# Mutating a minibinder against a glyoxalase-like protein

Our target is a glyoxalase-like domain-containing protein.

Target sequence: MHRSRVSTVLIDVPREQASRSAQFWAGALGVRADSPPGEPQYVTLHGALPGLVTAVQALEEGEARYHLDIETDDVDAEVERLVGLGAVEESSWQGCRTLRVPGGQLVCVIPLHSDPDEFAARATSWP

Starting binder: DDDFDFSDDDFDFFDDDFEDDAARYDRLADRFEDNGSLSDEDQDEFLRVFLRMFRYYYDGLSDRQKQAFLHRFVRRFRRIFFRLRRNR

The two are predicted to dock like this:
Amino acid sequence: MHRSRVSTVLIDVPREQASRSAQFWAGALGVRADSPPGEPQYVTLHGALPGLVTAVQALEEGEARYHLDIETDDVDAEVERLVGLGAVEESSWQGCRTLRVPGGQLVCVIPLHSDPDEFAARATSWP
Amino acid sequence: DDDFDFSDDDFDFFDDDFEDDAARYDRLADRFEDNGSLSDEDQDEFLRVFLRMFRYYYDGLSDRQKQAFLHRFVRRFRRIFFRLRRNR
């Protein structure tokens, strides 16, 4: 038994365009934007999507895209579950367990990092 | 030398497996903070030990113990994991 939830919507952009993109999205969505301490590759768009973290991520390589993070208390179990549904795990993509889902989108499976009580309240339990 | 008044006594009612995991967690977190990096094996172990402690113990903690767990393990894990993710 383990739990998971979608925690984050990422707006991925090439590193050289990240500042312009963050300014665009902050203005377009009317939200405050800044980087978390120690995580300069992200610009958080505060409150853009209720219940979700939304951020611009500077990519070291690759093309602009969107992806979702799935937060879980068991990374191996969640990857196995999603592969059983038809996802294919790719090699490291930006240092996380990255899956290609049917339809061609990317999902990153990441360990618990939000408030544990918020995680427990929002996550789905899987057998 | 931490401002938070957390002590190991907050978890004394758990078994030796929790104490072993907490010690291993602390060693790996300290190694990262001292060296700025962890080997791939150490990163995998750090992730697994943190998540194991959460899965097996967190839901049974009192409110005070949950706050201690948050400060000692969750906040520290969050900082280290995202720095490791950036460096890959």

All the structures and outcomes we discuss are computed predictions, with no experiment behind them.

## L51F

We begin on the binder's second helix, where Leu51 rests against target Asp73 and Pro111. With phenylalanine there, the variant scores far below the starting design. No reliable pose emerges; perhaps a rigid ring is too bulky for this spot.

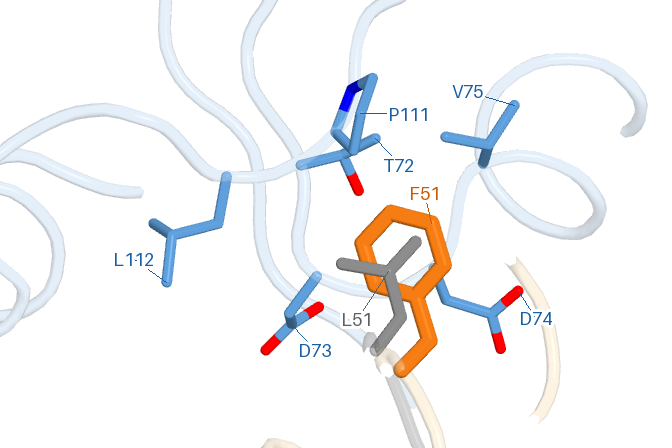
L51F near target Asp73 and Pro111, with the old side chain gray, the new one orange and target residues blue. Each close-up shows one of several predicted models, with close polar atoms joined by dashes; the description keeps to bonds found in a majority of the models.

## L51Y

Now Leu51 becomes tyrosine, beside the same target residues. Computed binding drops sharply. Again the binder's placement is uncertain, and a hydroxyl would do nothing to relieve crowding.

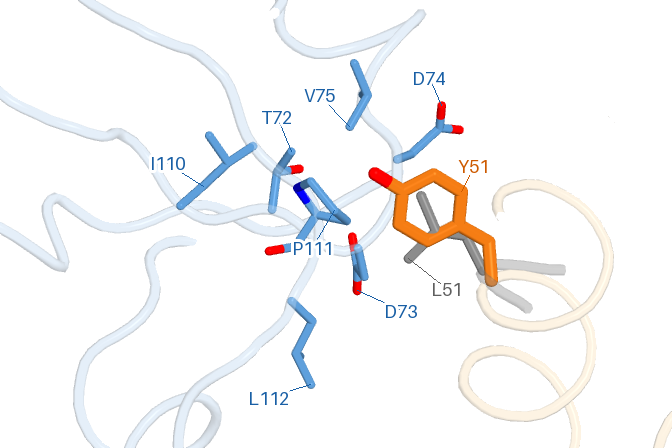
L51Y near target Asp73, Val75 and Pro111.

## F54H

One turn along, binder Phe54 contacts target Arg3, Asp73, Leu112, Pro116 and Phe119. Histidine in its place is predicted to impair binding. It keeps only Leu112 and Pro116, and despite gains elsewhere, this smaller, more polar ring probably covers the patch less well.

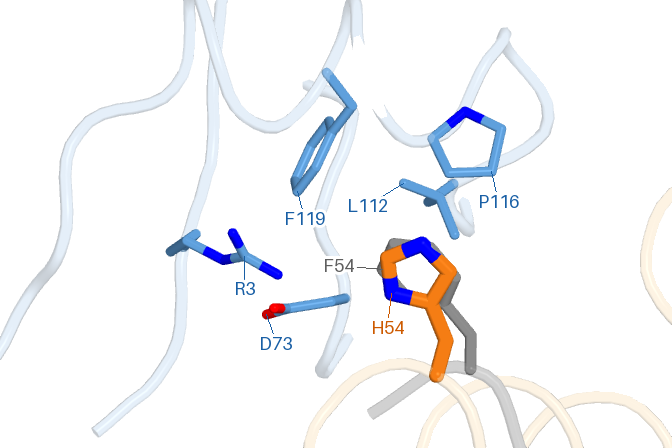
F54H among target Arg3, Asp73, Leu112, Pro116 and Phe119.

## F77R/R86K

On the binder's third helix, Phe77 lies against target Pro111, while Arg86 only grazes target Gly38, Glu39 and Gln41. When both change, the modelled interface deteriorates badly, leaving no trustworthy pose. Putting a charge against the nonpolar proline is the natural suspect, but we cannot separate the mutations.

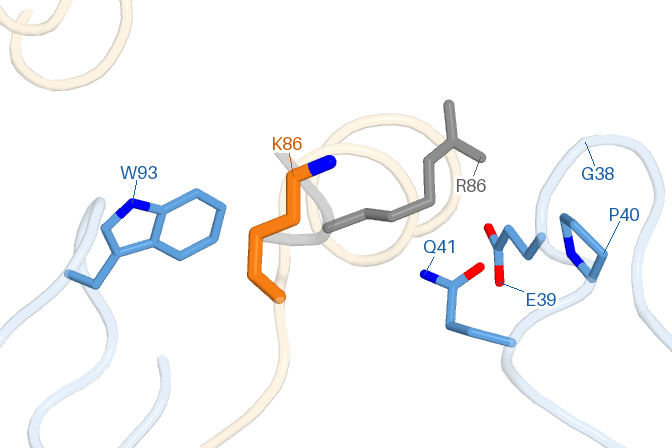
R86K near target Gly38, Glu39 and Gln41.

## L51K

Back at binder Leu51, lysine replaces the side chain touching target Asp73 and Pro111. The modelled interaction gets much weaker, and the pose is unresolved. Although aspartates are nearby, this position seems to need compact, nonpolar packing.

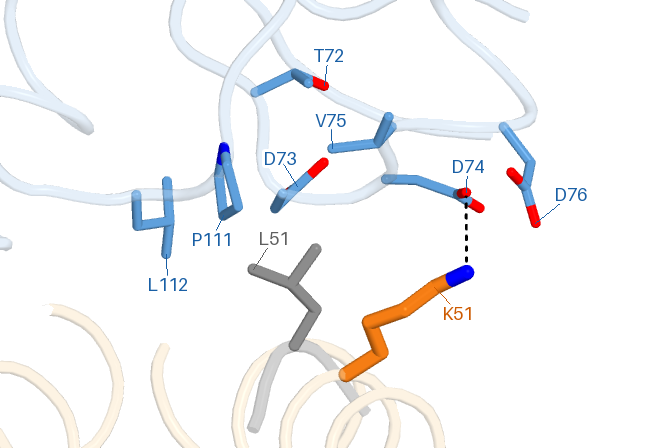
L51K near target Asp73, Asp74 and Pro111.

## D59I

Binder Asp59 forms a salt bridge with target Arg3. Swap in isoleucine, and computed binding goes down. The new residue finds no steady partner, and binder Arg55 loses its hydrogen bond to the target's Asp73 backbone. The charge pair may help anchor this end of the helix.

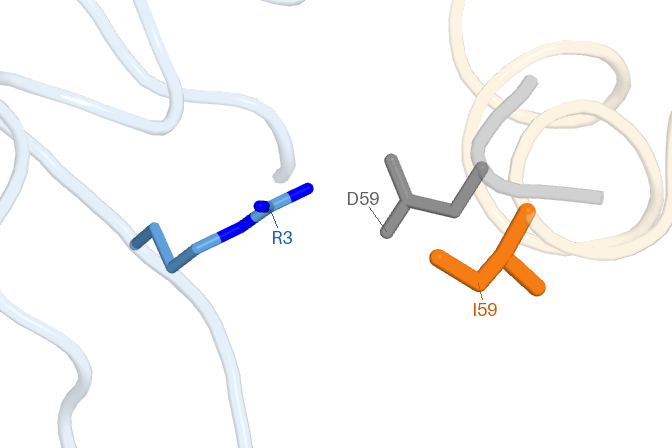
D59I beside target Arg3.

## R55V/K66Y

Binder Arg55 hydrogen-bonds to the backbone of target Asp73 and pairs with target Asp74, while binder Lys66 pairs with target Asp117. Changing them to valine and tyrosine is predicted to impair binding severely. The model settles on no arrangement. Both positive charges are gone, and either loss could be responsible.

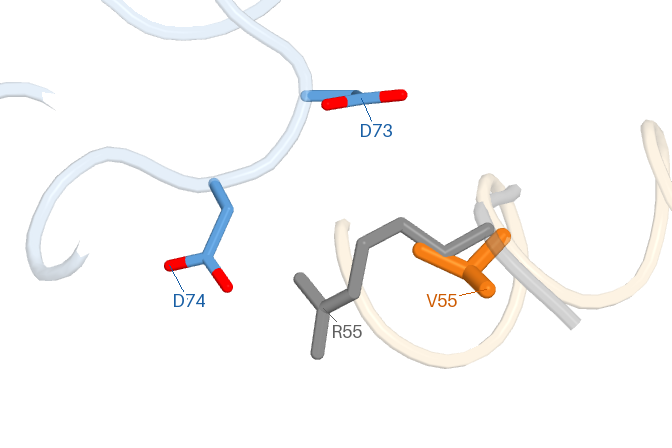
R55V near target Asp73 and Asp74, with the variant laid onto the earlier design's pose.

## Y58V

Binder Tyr58 leans on target Pro116 and hydrogen-bonds to target Asp117. The valine variant scores far below the current lead, still our starting design. There is no dependable pose to inspect, but valine is presumably too short to replace that ring.

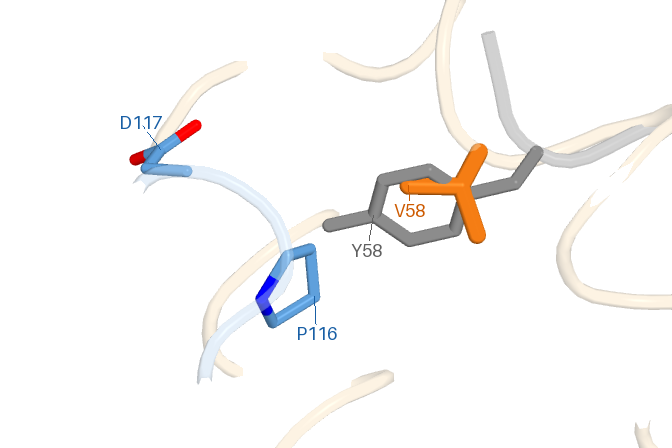
Y58V near target Pro116 and Asp117.

## L47A

Binder Leu47 sits against target Val75 and Pro111. Trim it to alanine, and the modelled interface improves, making this the current lead.

Alanine itself merely brushes target Gln94. However, binder Gln43 now hydrogen-bonds to target Trp93, and binder Asp44 to the target's Gln94 backbone, while binder Lys66 loses its salt bridge. Leucine's shape may have kept this stretch of helix from settling.

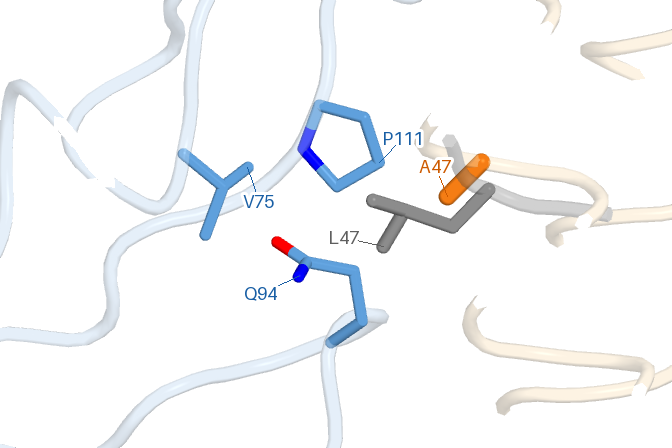
L47A near target Val75, Gln94 and Pro111.

## K66A

In our current lead, binder Lys66 hardly reaches target Asp117. With alanine here, computed binding falls steeply, and no convincing pose remains. So faint a contact does not explain the result, though longer-range attraction might matter.

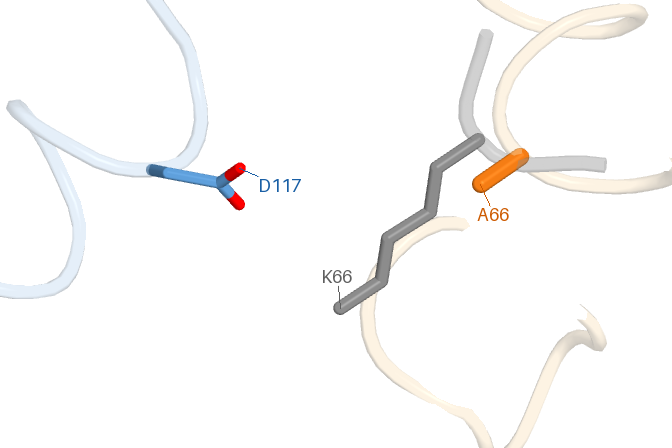
K66A beside target Asp117.

## D44F

Binder Asp44 touches target Gln94 and hydrogen-bonds to its backbone. Phenylalanine makes the modelled interaction weaker. The ring only skims target Gln94 and Gly95, and the binder also loses Gln43's bond to target Trp93 and Arg48's salt bridge with target Asp76. Aspartate likely supports this polar network.

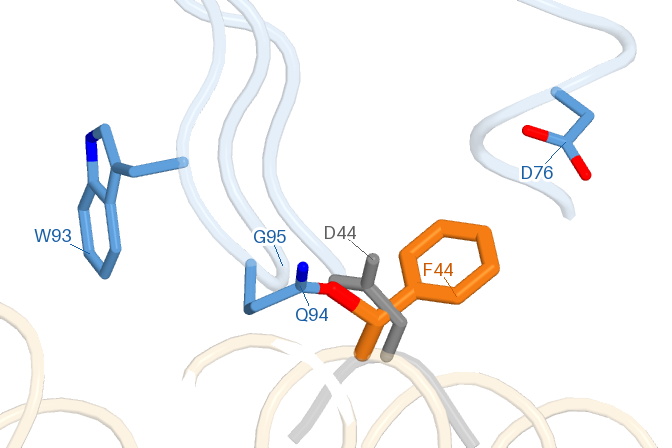
D44F near target Trp93, Gln94 and Gly95.

## F50Y/V74I

Binder Phe50 contacts target Leu112, and binder Val74 contacts target Pro116. Together, tyrosine and isoleucine score above the current lead, so we carry both forward with Ala47.

Tyr50 adds packing against target Pro111 and a hydrogen bond to the target's Leu112 backbone. Ile74 stays on the proline, while binder Tyr58 loses its bond to target Asp117. The added hydroxyl and the larger aliphatic group could each help; neither is tested alone.

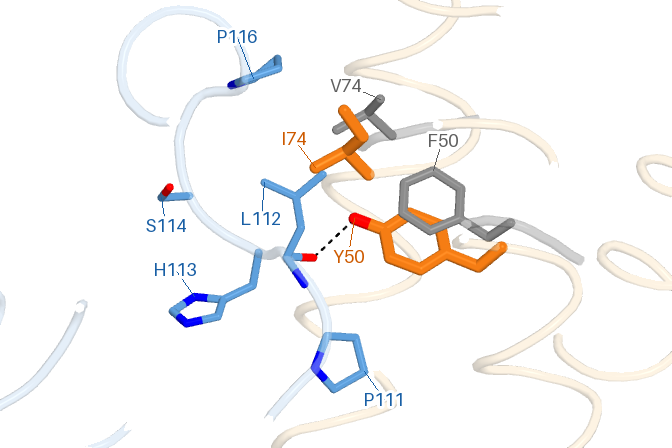
F50Y/V74I near target Pro111, Leu112 and Pro116.

## L51Y on the current lead

Binder Leu51 now touches target Asp73, Asp74, Val75 and Pro111. With tyrosine, the modelled interface deteriorates sharply. The ring scarcely meets Val75, and binder Phe54 and Arg55 stop packing against target Asp73. That fits our inference that this site has no room for an aromatic group.

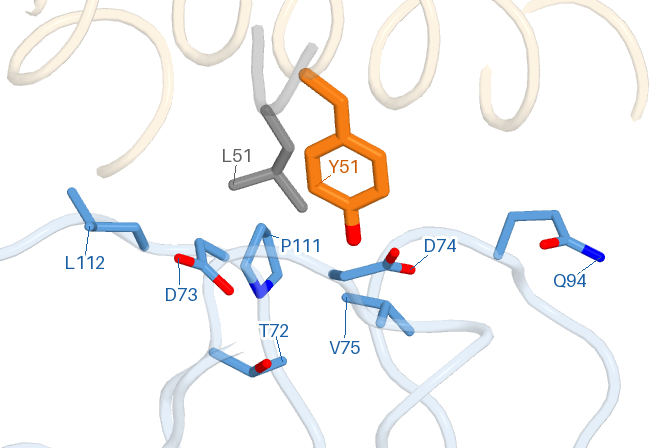
L51Y near target Asp73, Asp74, Val75 and Pro111.

## A47R

Binder Ala47 has only glancing contact with target Gln94, Gly95 and Pro111. Arginine here is predicted to impair binding. Yet it reaches target Val75, Gly95 and Pro111 and forms a salt bridge with target Asp76. The cost of confining a long, charged side chain may outweigh those gains.

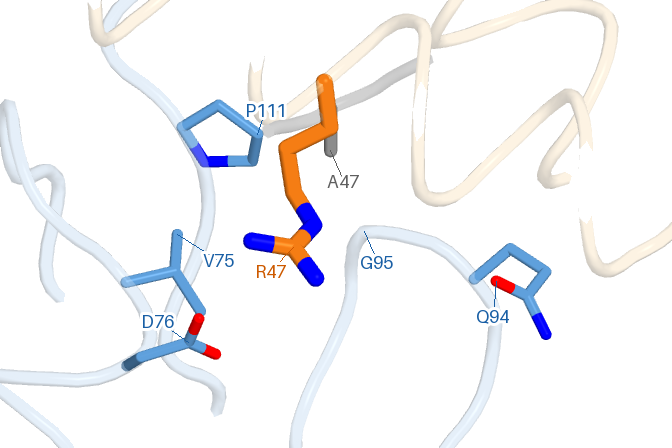
A47R near target Val75, Asp76, Gly95 and Pro111.

## A47I

The same lightly engaged Ala47 now becomes isoleucine. Computed binding goes up, and this variant becomes the current lead.

Ile47 nestles against target Gln94 and Pro111. Binder Arg85 gains a salt bridge with target Glu39, although binder Tyr50 gives up some packing. Since alanine outscores leucine earlier, shape probably matters more than size: isoleucine branches closer to the backbone and may fit this space more neatly.

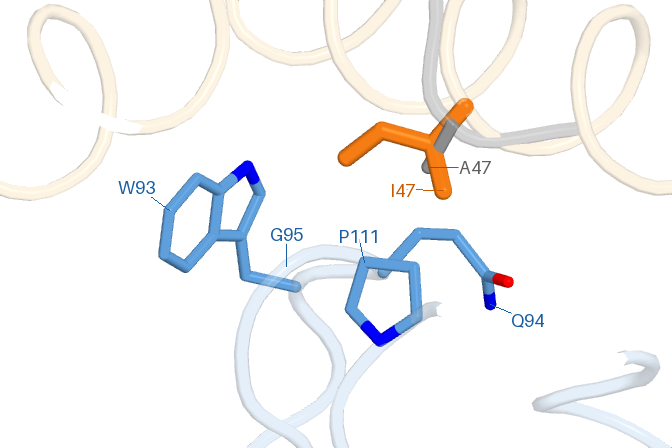
A47I near target Gln94 and Pro111.

## D44R

Binder Asp44 still holds its hydrogen bond to the backbone of target Gln94. With arginine, the modelled interaction gets weaker. Contact with Gln94 survives, but the hydrogen bond goes, as does binder Arg48's salt bridge with target Asp76. As with phenylalanine, losing aspartate appears to unsettle the neighbouring contacts.

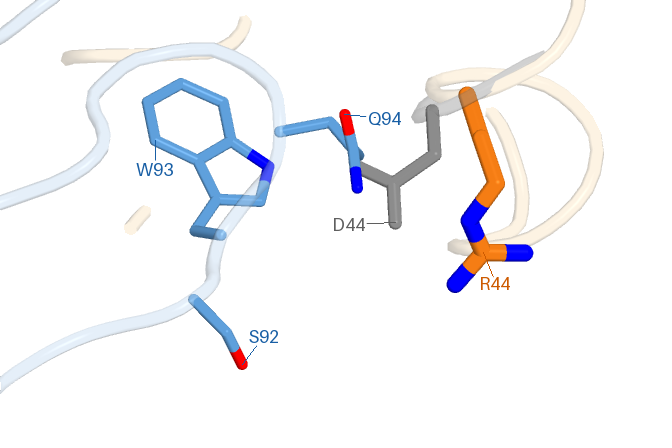
D44R near target Trp93 and Gln94.

## R86N

Near the binder's C-terminus, Arg86 touches target Gly38. Asparagine leaves computed binding essentially unchanged, so we keep arginine. The new residue hydrogen-bonds to target Gln41, apparently an even trade at the interface's edge.

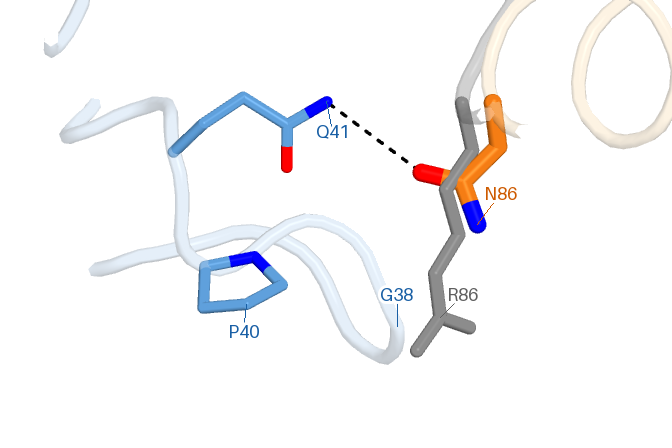
R86N near target Gly38 and Gln41.

## The resulting design

Our best design carries L47I/F50Y/V74I. It scores far above the start, and its interface is predicted with confidence.

Final binder: DDDFDFSDDDFDFFDDDFEDDAARYDRLADRFEDNGSLSDEDQDEFIRVYLRMFRYYYDGLSDRQKQAFLHRFIRRFRRIFFRLRRNR

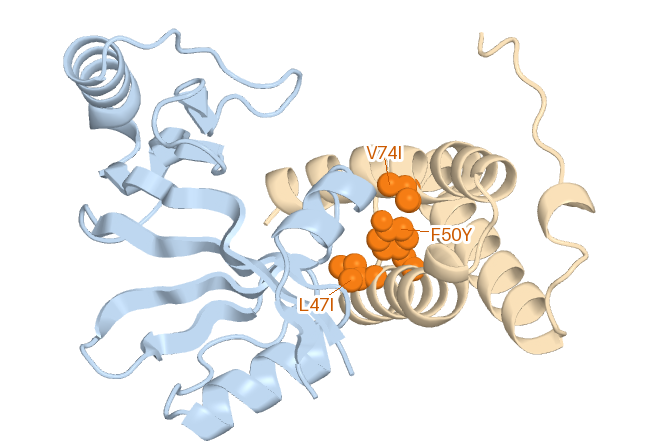
The final complex, with the target pale blue, the binder pale orange and side chains that differ from the start as orange spheres.

## What this target wants

The predictions favor a largely nonpolar core over target Pro111, Leu112, His113 and Pro116. On the binder, that means isoleucine at 47, leucine at 51, and the aromatic rings of Phe54 and Tyr58. Binder Tyr50 and Ile74 are favored as a pair. Binder Phe77, Phe81 and Phe82 extend the packing, though none is tested individually.

Around that core, the predictions favor matched polar partners: binder Asp44 at the target's Gln94 backbone and binder Asp59 at target Arg3. Binder Arg48, Arg55 and Arg85 pair with target Asp76, Asp74 and Glu39, respectively. Binder Lys66 also appears worth keeping despite its faint contact, while position 86 tolerates asparagine.

The modelled results argue against aromatic rings or lysine at binder position 51, arginine at 47, smaller side chains at 54 or 58, and giving up the aspartates at 44 and 59. On this surface, a side chain's fit with its neighbours seems to matter more than any single contact it adds.